Mutations in a nanobody against a Bacteroidota HTH crp-type domain-containing protein

Target, an HTH crp-type domain-containing protein from a Bacteroidota bacterium: MFGFNIIKRYCDQNTDLLGTLHTILYNQINGRMATTLLYIDSFKQDYPEIFQLLSRKDIANFAGTSTESAVKLLKTVEKDGLIQLIEKNISIINYEALTEISKRG

Starting nanobody binder, numbered sequentially: QVQLQESGGGLVQAGGSLRLSCAASGSSISNNSVGWYRQAPGKQREFVAISFSGKTKYAGSVKGRFTISRDNAKNTVYLQMNSLEPEDTAVYYCNVFQNGGLYWGQGTQVTVSA

This is the structural model for those sequences.
């Protein structure tokens, strides 16, 4: 991830900028996971078992996050009904919603 | 942000060999999915080979003739292309999937003459 290019500003705007940066970073991580899932899914036609071949650590590396964060995000996305987790396999349930989340990151 | 540069393309006779290089700068690609794709004039870009998580996969049309490999010390991925055919003529691109994003190189031309 790039470091943020913060344009030099007056001091009294720094607090609002930090809040905005935290929101942007959170959305980027969720978007990166969605993009990662869609990327892996794009190979499913030729490699039907591709999700079973990848560990949670592998998926985390693709998304650029920690394994712990990747596991939490996957469970959240499942709880929202966008994917289903069965053992090591991941099935995308709602492609439209996942695509919208991917645009944030 | 990672930047990719392909090299090693050129003109070769049918049956010949070429080795393409994809050099990465800006960040390490050792833990990332890296792939090779090609696009012939008037055709869609098509998958050639991918390396991810210690595994490799190839398009059926190149299996047994092309080999993808990595040199992590040089932050570089290679595509060894043997037994080239005129149908392999295309611009070859590498890409990397990193931090939830897909990044492409500029491409290198491979031309295989009969």
């Amino acid at each position: 991830m790039f470091g943020f290019n913060i344009i030099k500003r007056y001091c009294d705007q720094n607090t609002d900028l930090l809040g905005t940066l935290h929101t942007i970073l959170y959305n980027q991580i969720n978007g990166r996971m969605a993009t990662t899932l869609l990327y892996i899914d794009s190979f499913k036609q030729d490699y039907p078992e591709i999700f079973q071949l990848l560990s949670r650590k592998d998926i985390a590396n693709f998304a650029g996050t920690s394994t712990e964060s990747a596991v939490k995000l996957l469970k959240t996305v499942e709880k929202d009904g966008l994917i289903q987790l069965i053992e090591k396999n991941i099935s995308i349930i709602n492609y439209e919603a996942l695509t919208e989340i991917s645009k944030r990151g | 942000q990672v930047q990719l540069q392909e090299s090693g393309g050129g003109l070769v006779q049918a049956g010949g060999s070429l080795r393409l290089s994809c050099a990465a700068s800006g960040s390490s690609i050792s833990n990332n999915s890296v792939g090779w794709y090609r696009q012939a004039p008037g055709k869609q870009r098509e998958f050639v080979a991918i390396s991810f998580s210690g595994k490799t996969k190839y398009a059926g049309s190149v299996k047994g003739r092309f080999t993808i490999s990595r040199d992590n010390a040089k932050n570089t991925v290679y595509l060894q292309m043997n037994s080239l055919e005129p149908e392999d003529t295309a611009v070859y691109y590498c890409n990397v999937f990193q931090n939830g994003g897909l990044y492409w190189g500029q491409g290198t031309q491979v031309t295989v003459s009969a």

All structures and binding outcomes were computational predictions, and none came from an assay.

Design 1. Y58P+Q98R changed the binder's Tyr58 (CDR2), which had no stable target contact, and Gln98 (CDR3), which grazed target Phe62. The pair was a predicted gain for binding and became the parent, the best design so far. Pro58 and Arg98 engaged the target no more than their predecessors, so the contacts did not explain the gain.

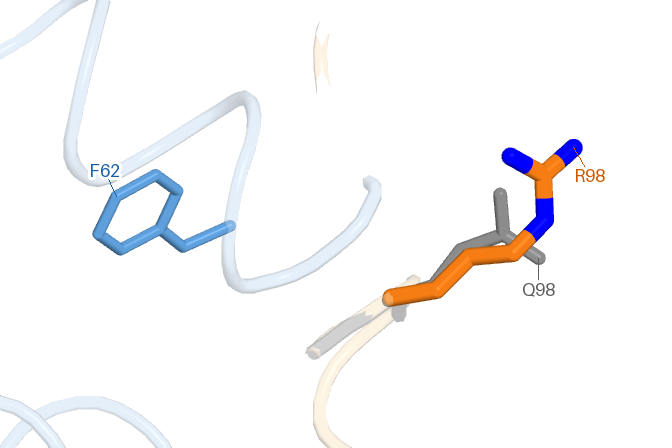
Q98R beside target Phe62, with the old side chain gray, the new one orange and the target blue. In every panel, a dashed line is a polar contact in that particular model; the text follows the consensus of the predictions, so the two can differ.

Design 2. F97V+L102D altered CDR3, where Phe97 lay against target Thr35, Thr36, Tyr39 and Phe62, and Leu102 against target Tyr39. The variant was predicted to bind far less strongly and was dropped. It could not be placed reliably on the target. Shrinking one hydrophobic side chain and charging another may have undermined the packing around target Tyr39.

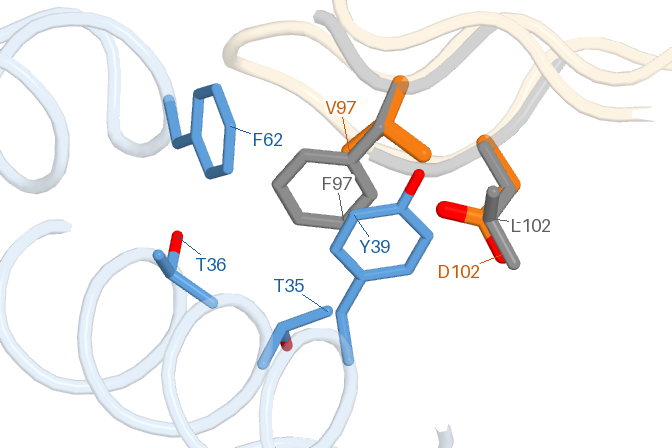
F97V+L102D laid onto the parent's pose, with target Thr35, Thr36, Tyr39 and Phe62.

Design 3. S33F replaced Ser33 (CDR1), which hydrogen-bonded to target Tyr39 and touched both it and Phe62. The mutation was expected to leave the nanobody better able to bind and was kept. Phe33 gave up the bond but also reached target Phe43 and Ile50, suggesting that a large ring suited this mostly aromatic patch. Binder Tyr37 gained a hydrogen bond to target Tyr39, and binder Phe47 met target Tyr47.

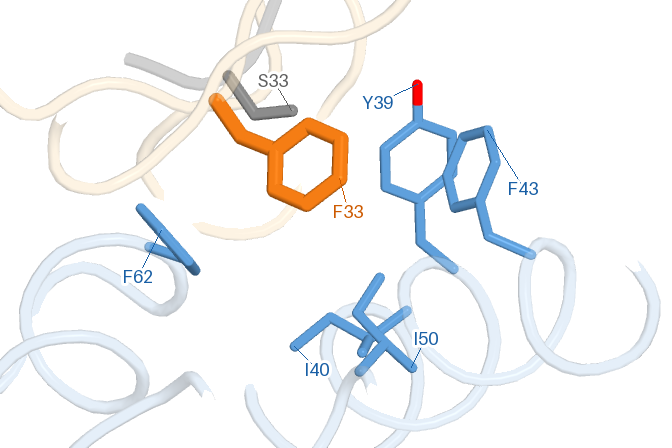
S33F with target Tyr39, Ile40, Phe43, Ile50 and Phe62.

Design 4. N31G+F97I changed Asn31 (CDR1), which brushed target Phe62, and Phe97, which covered target Thr35, Thr36, Tyr39 and Phe62. The modelled interface was worse than that of the parent, which was retained. Ile97 lost target Thr35, and Gly31 remained peripheral. Isoleucine's branching near the backbone or glycine's flexibility could have been responsible.

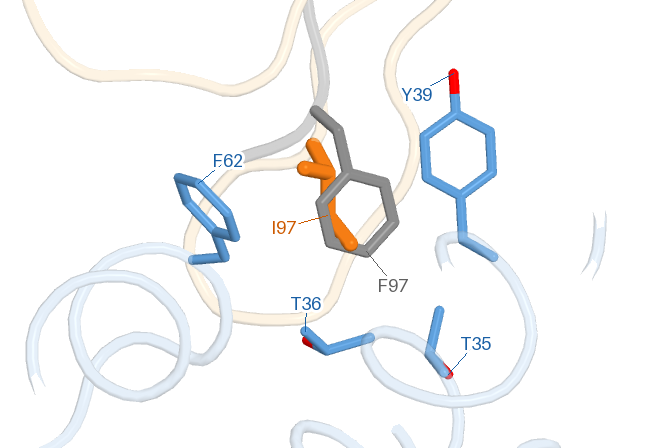
F97I with target Thr35, Thr36, Tyr39 and Phe62.

Design 5. F33P+K57Y+P58Y removed Phe33 from the aromatic patch and changed two CDR2 residues with backbone hydrogen bonds to target Tyr47; Lys57 also formed a salt bridge with target Glu49. The mutant was expected to bind far less avidly than the parent and was discarded. Pro33 lost target Phe43 and Ile50. Tyr57 touched target Tyr47 and Leu53 but made neither polar interaction, while Tyr58 kept its bond. Losses at either 33 or 57 plausibly contributed.

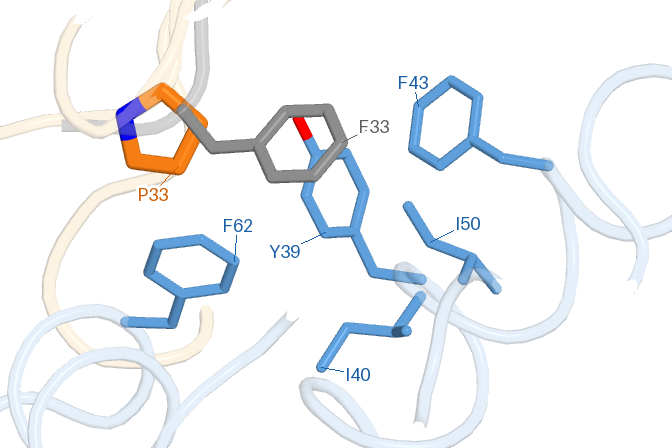
F33P with target Tyr39, Ile40, Phe43, Ile50 and Phe62.

Design 6. F33L+A59I changed Phe33, which contacted target Tyr39, Phe43, Ile50 and Phe62, and Ala59 (CDR2), which skimmed target Asp46 and Tyr47. The pair made little predicted difference to binding and was not kept. Leu33 held only target Tyr39 and Phe62, while Ile59 met target Tyr47 and binder Lys57 lost its hold there. Gains and losses may have cancelled.

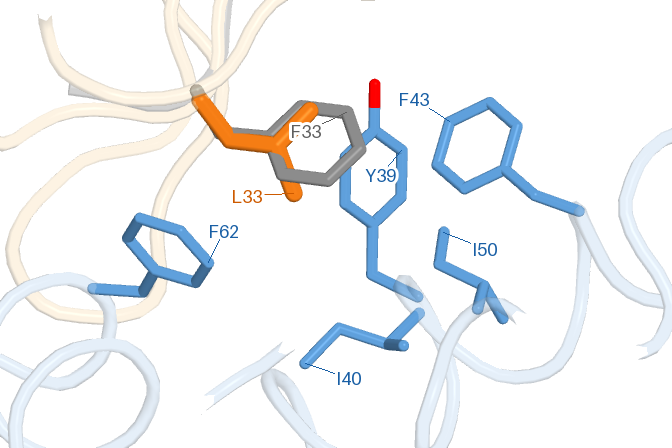
F33L with target Tyr39, Ile40, Phe43, Ile50 and Phe62.

Design 7. F97L alone replaced the ring lying on target Thr35, Thr36, Tyr39 and Phe62. The variant was predicted to bind about as strongly, and the parent stayed. Leu97 kept all but target Thr35, and binder Phe33 reached target Ile40. Neither an aromatic ring at 97 nor its Thr35 contact appeared essential.

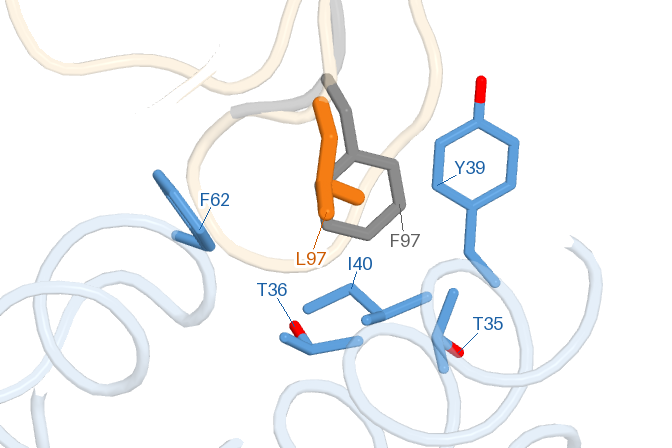
F97L with target Thr35, Thr36, Tyr39, Ile40 and Phe62.

Design 8. K57L+F97L+L102I combined that mutation with changes to Lys57, which engaged target Tyr47 and Glu49, and Leu102, which touched target Tyr39. The set was computed to leave the nanobody better able to bind and became the parent. Leu57 rested on target Tyr47 without lysine's polar interactions, Leu97 packed as before, and Ile102 covered target Thr35 and Tyr39. Binder Asn31 gained a backbone hydrogen bond to target Asn61. Since F97L alone was neutral, the gain presumably involved one or both added mutations.

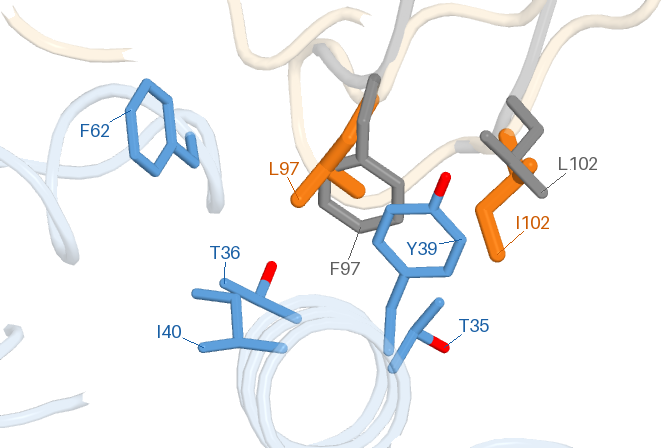
F97L+L102I with target Thr35, Thr36, Tyr39, Ile40 and Phe62.

Design 9. L97Y+N99S changed Leu97, on target Thr36, Tyr39 and Phe62, and Asn99 (CDR3), which touched target Gly64 and bonded backbone to backbone with Phe62. The predicted interface was far worse, and the parent stood. Tyr97 hydrogen-bonded to target Thr36, and Ser99 kept the backbone bond but lost target Gly64. Binder Asn31 and Tyr37 lost their hydrogen bonds, perhaps because accommodating the added hydroxyl shifted the interface.

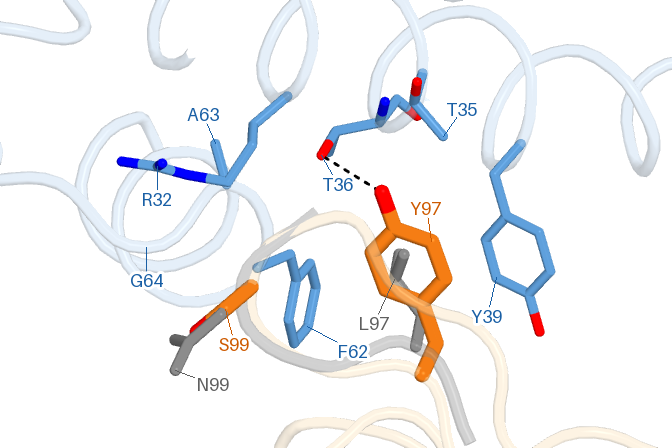
L97Y+N99S with target Thr35, Thr36, Tyr39, Phe62 and Gly64.

Design 10. N31A+I50Y changed Asn31, bonded to target Asn61, and the binder's Ile50 (CDR2), which lay against target Phe43. The mutant was expected to bind much less avidly and was set aside. Tyr50 hydrogen-bonded to target Tyr39 while binder Tyr37 ceased to, suggesting that the larger ring displaced an existing partner. Ala31 also lacked the bond to target Asn61.

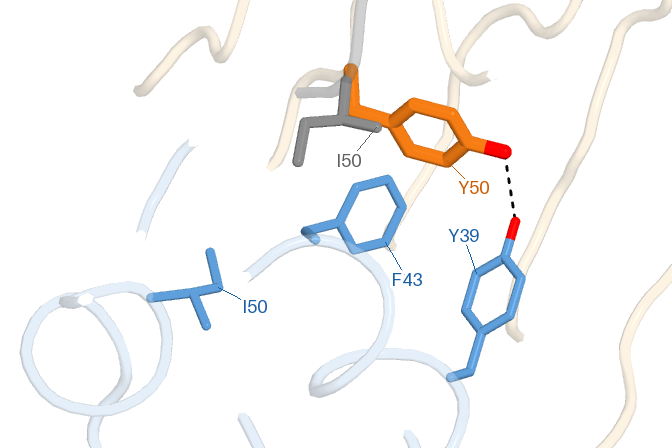
Binder I50Y with target Tyr39, Phe43 and Ile50.

Design 11. S53D+L57V+L97F changed Ser53 (CDR2), hydrogen-bonded to target Asp58; Leu57, on target Tyr47; and Leu97, on target Thr36, Tyr39 and Phe62. The combination was a large predicted loss for binding and was dropped. Asp53 lost the bond, Val57 added target Asp46, Phe97 regained target Thr35, and binder Tyr37 disengaged. Because phenylalanine and leucine had earlier been equivalent at 97, repulsion between binder Asp53 and target Asp58 was a likelier, though unisolated, cause.

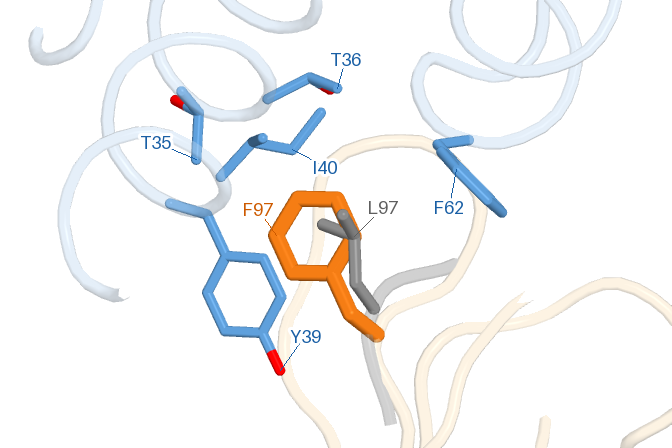
L97F with target Thr35, Thr36, Tyr39, Ile40 and Phe62.

Design 12. F52L+S53L+L97V replaced Phe52 (CDR2), which spanned target Ile50, Leu53, Leu54 and Phe62, along with the same Ser53 and Leu97. The variant was predicted to bind far less strongly and was not kept. Leu52 retained only target Leu54, and Val97 only target Tyr39. The binder's new Leu53 touched target Leu54, Asp58 and Phe62 without a hydrogen bond, apparently too little to offset the lost packing.

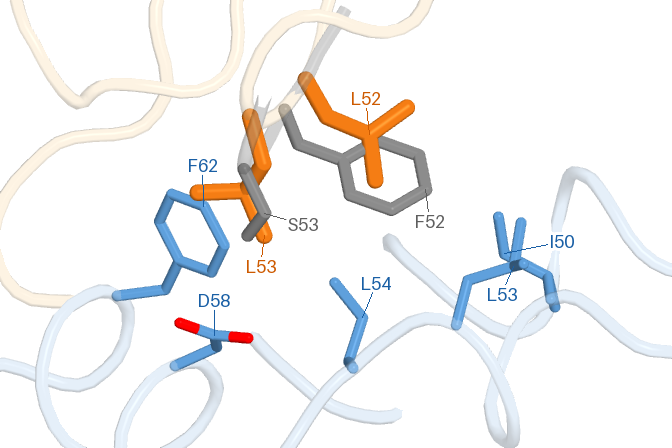
F52L+S53L with target Ile50, Leu53, Leu54, Asp58 and Phe62.

Design 13. N95M+L97E changed Asn95 (CDR3), hydrogen-bonded to target Tyr39, and Leu97, seated against target Thr36, Tyr39 and Phe62. The pair was expected to leave the nanobody much less able to bind and was discarded. Met95 scarcely reached target Tyr39, and Glu97 kept only target Phe62. The missing bond and a charge on a largely nonpolar surface were both plausible costs.

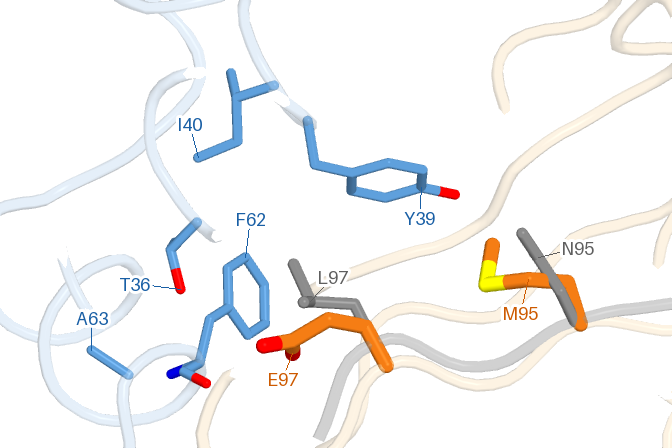
N95M+L97E with target Thr36, Tyr39, Ile40, Phe62 and Ala63.

Design 14. F33P+P58Y+L97F changed Phe33, on target Tyr39, Ile40, Phe43 and Phe62; Pro58, backbone-bonded to target Tyr47; and Leu97 again. The modelled interface was far worse, leaving the parent in place. Pro33 held only target Phe62, Phe97 missed target Thr36, and Tyr58 kept the bond. Design 5 shared F33P+P58Y, and the lost packing pointed to Pro33, although P58Y also reversed part of the favorable first pair.

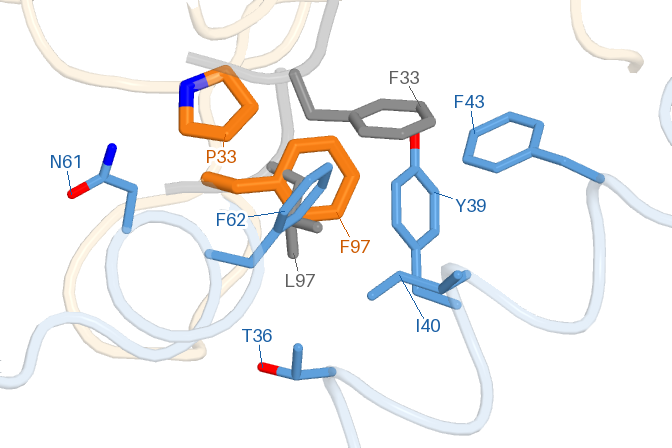
F33P+L97F with target Thr36, Tyr39, Ile40, Phe43 and Phe62.

Design 15. N31R+P58I changed Asn31 and Pro58, which made backbone hydrogen bonds to target Asn61 and Tyr47, respectively. The mutant was expected to bind less avidly than the parent and was dropped. Both bonds survived, but Arg31 approached the like-charged target Lys57, and binder Gly60 lost its backbone bond to target Asp46. Repulsion or the loss of proline's rigidity may have contributed.

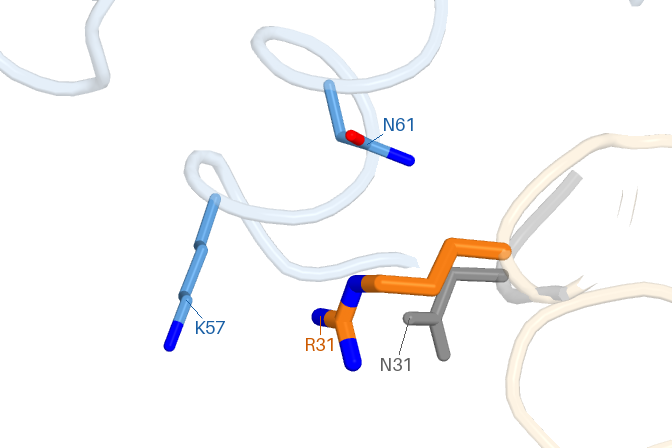
N31R with target Lys57 and Asn61.

Design 16. A59G+L97Y+R98Y changed Leu97, on target Thr36, Tyr39 and Phe62, plus Ala59 and Arg98, which grazed target Asp46 and Phe62, respectively. The set was a large predicted loss for binding and was not kept. Gly59 and Tyr98 stayed marginal. Tyr97 again bonded to target Thr36, while binder Tyr37 lost packing against target Tyr39 and binder Ile102 against target Thr35. As in design 9, tyrosine may have disturbed its neighbors, though it was never tested alone.

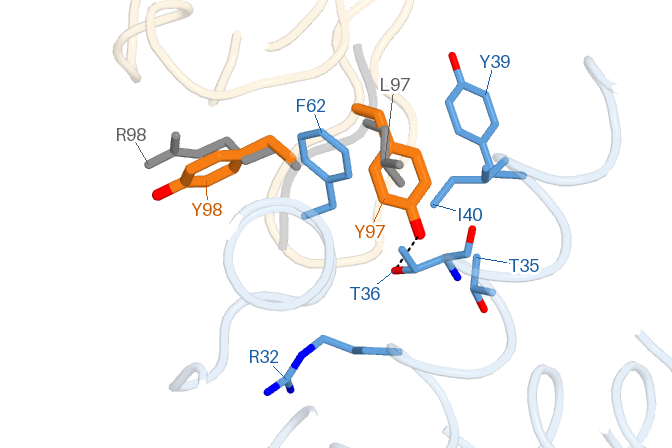
L97Y+R98Y with target Thr35, Thr36, Tyr39 and Phe62.

Design 8 was the best overall, carrying S33F+K57L+Y58P+F97L+Q98R+L102I, and was predicted to bind far better than the starting nanobody, with a confidently modelled interface.

Final sequence: QVQLQESGGGLVQAGGSLRLSCAASGSSISNNFVGWYRQAPGKQREFVAISFSGKTLPAGSVKGRFTISRDNAKNTVYLQMNSLEPEDTAVYYCNVLRNGGIYWGQGTQVTVSA

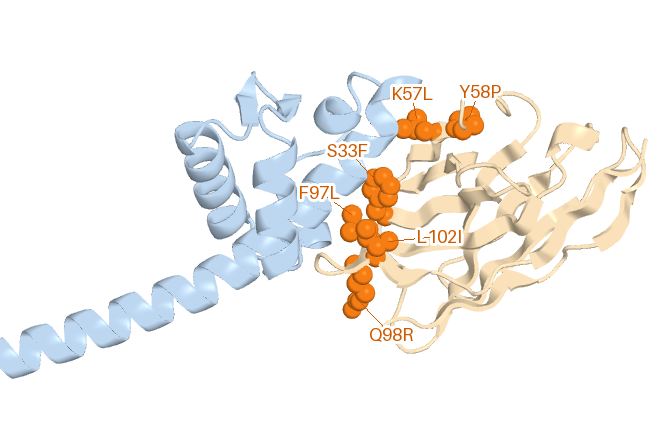
The final complex, with the target pale blue, the binder pale orange and the mutated side chains as orange spheres.

The predictions favored hydrophobic coverage of the target's helical surface around Tyr39, Phe43 and Phe62. On the binder, this meant phenylalanine at 33 and 52, isoleucine at 50 and 102, and leucine at 97. Leucine at 33 (alongside A59I) and phenylalanine at 97 had served comparably in an earlier background. Around this core, binder Tyr37 and Asn95 hydrogen-bonded to target Tyr39, binder Ser53 to target Asp58, and the backbone of binder Asn99 and Gly100 to target Phe62. Binder Phe47, Leu57 and Pro58 engaged target Tyr47.

Disfavored designs carried proline at 33, tyrosine at 50, leucine at 52, aspartate at 102, or valine, isoleucine, tyrosine or glutamate at 97, or placed like charges near target Asp58 or Lys57. All of these came with other mutations, so their individual costs remained inferences. New hydrogen bonds brought no predicted benefit in designs that also lost established contacts.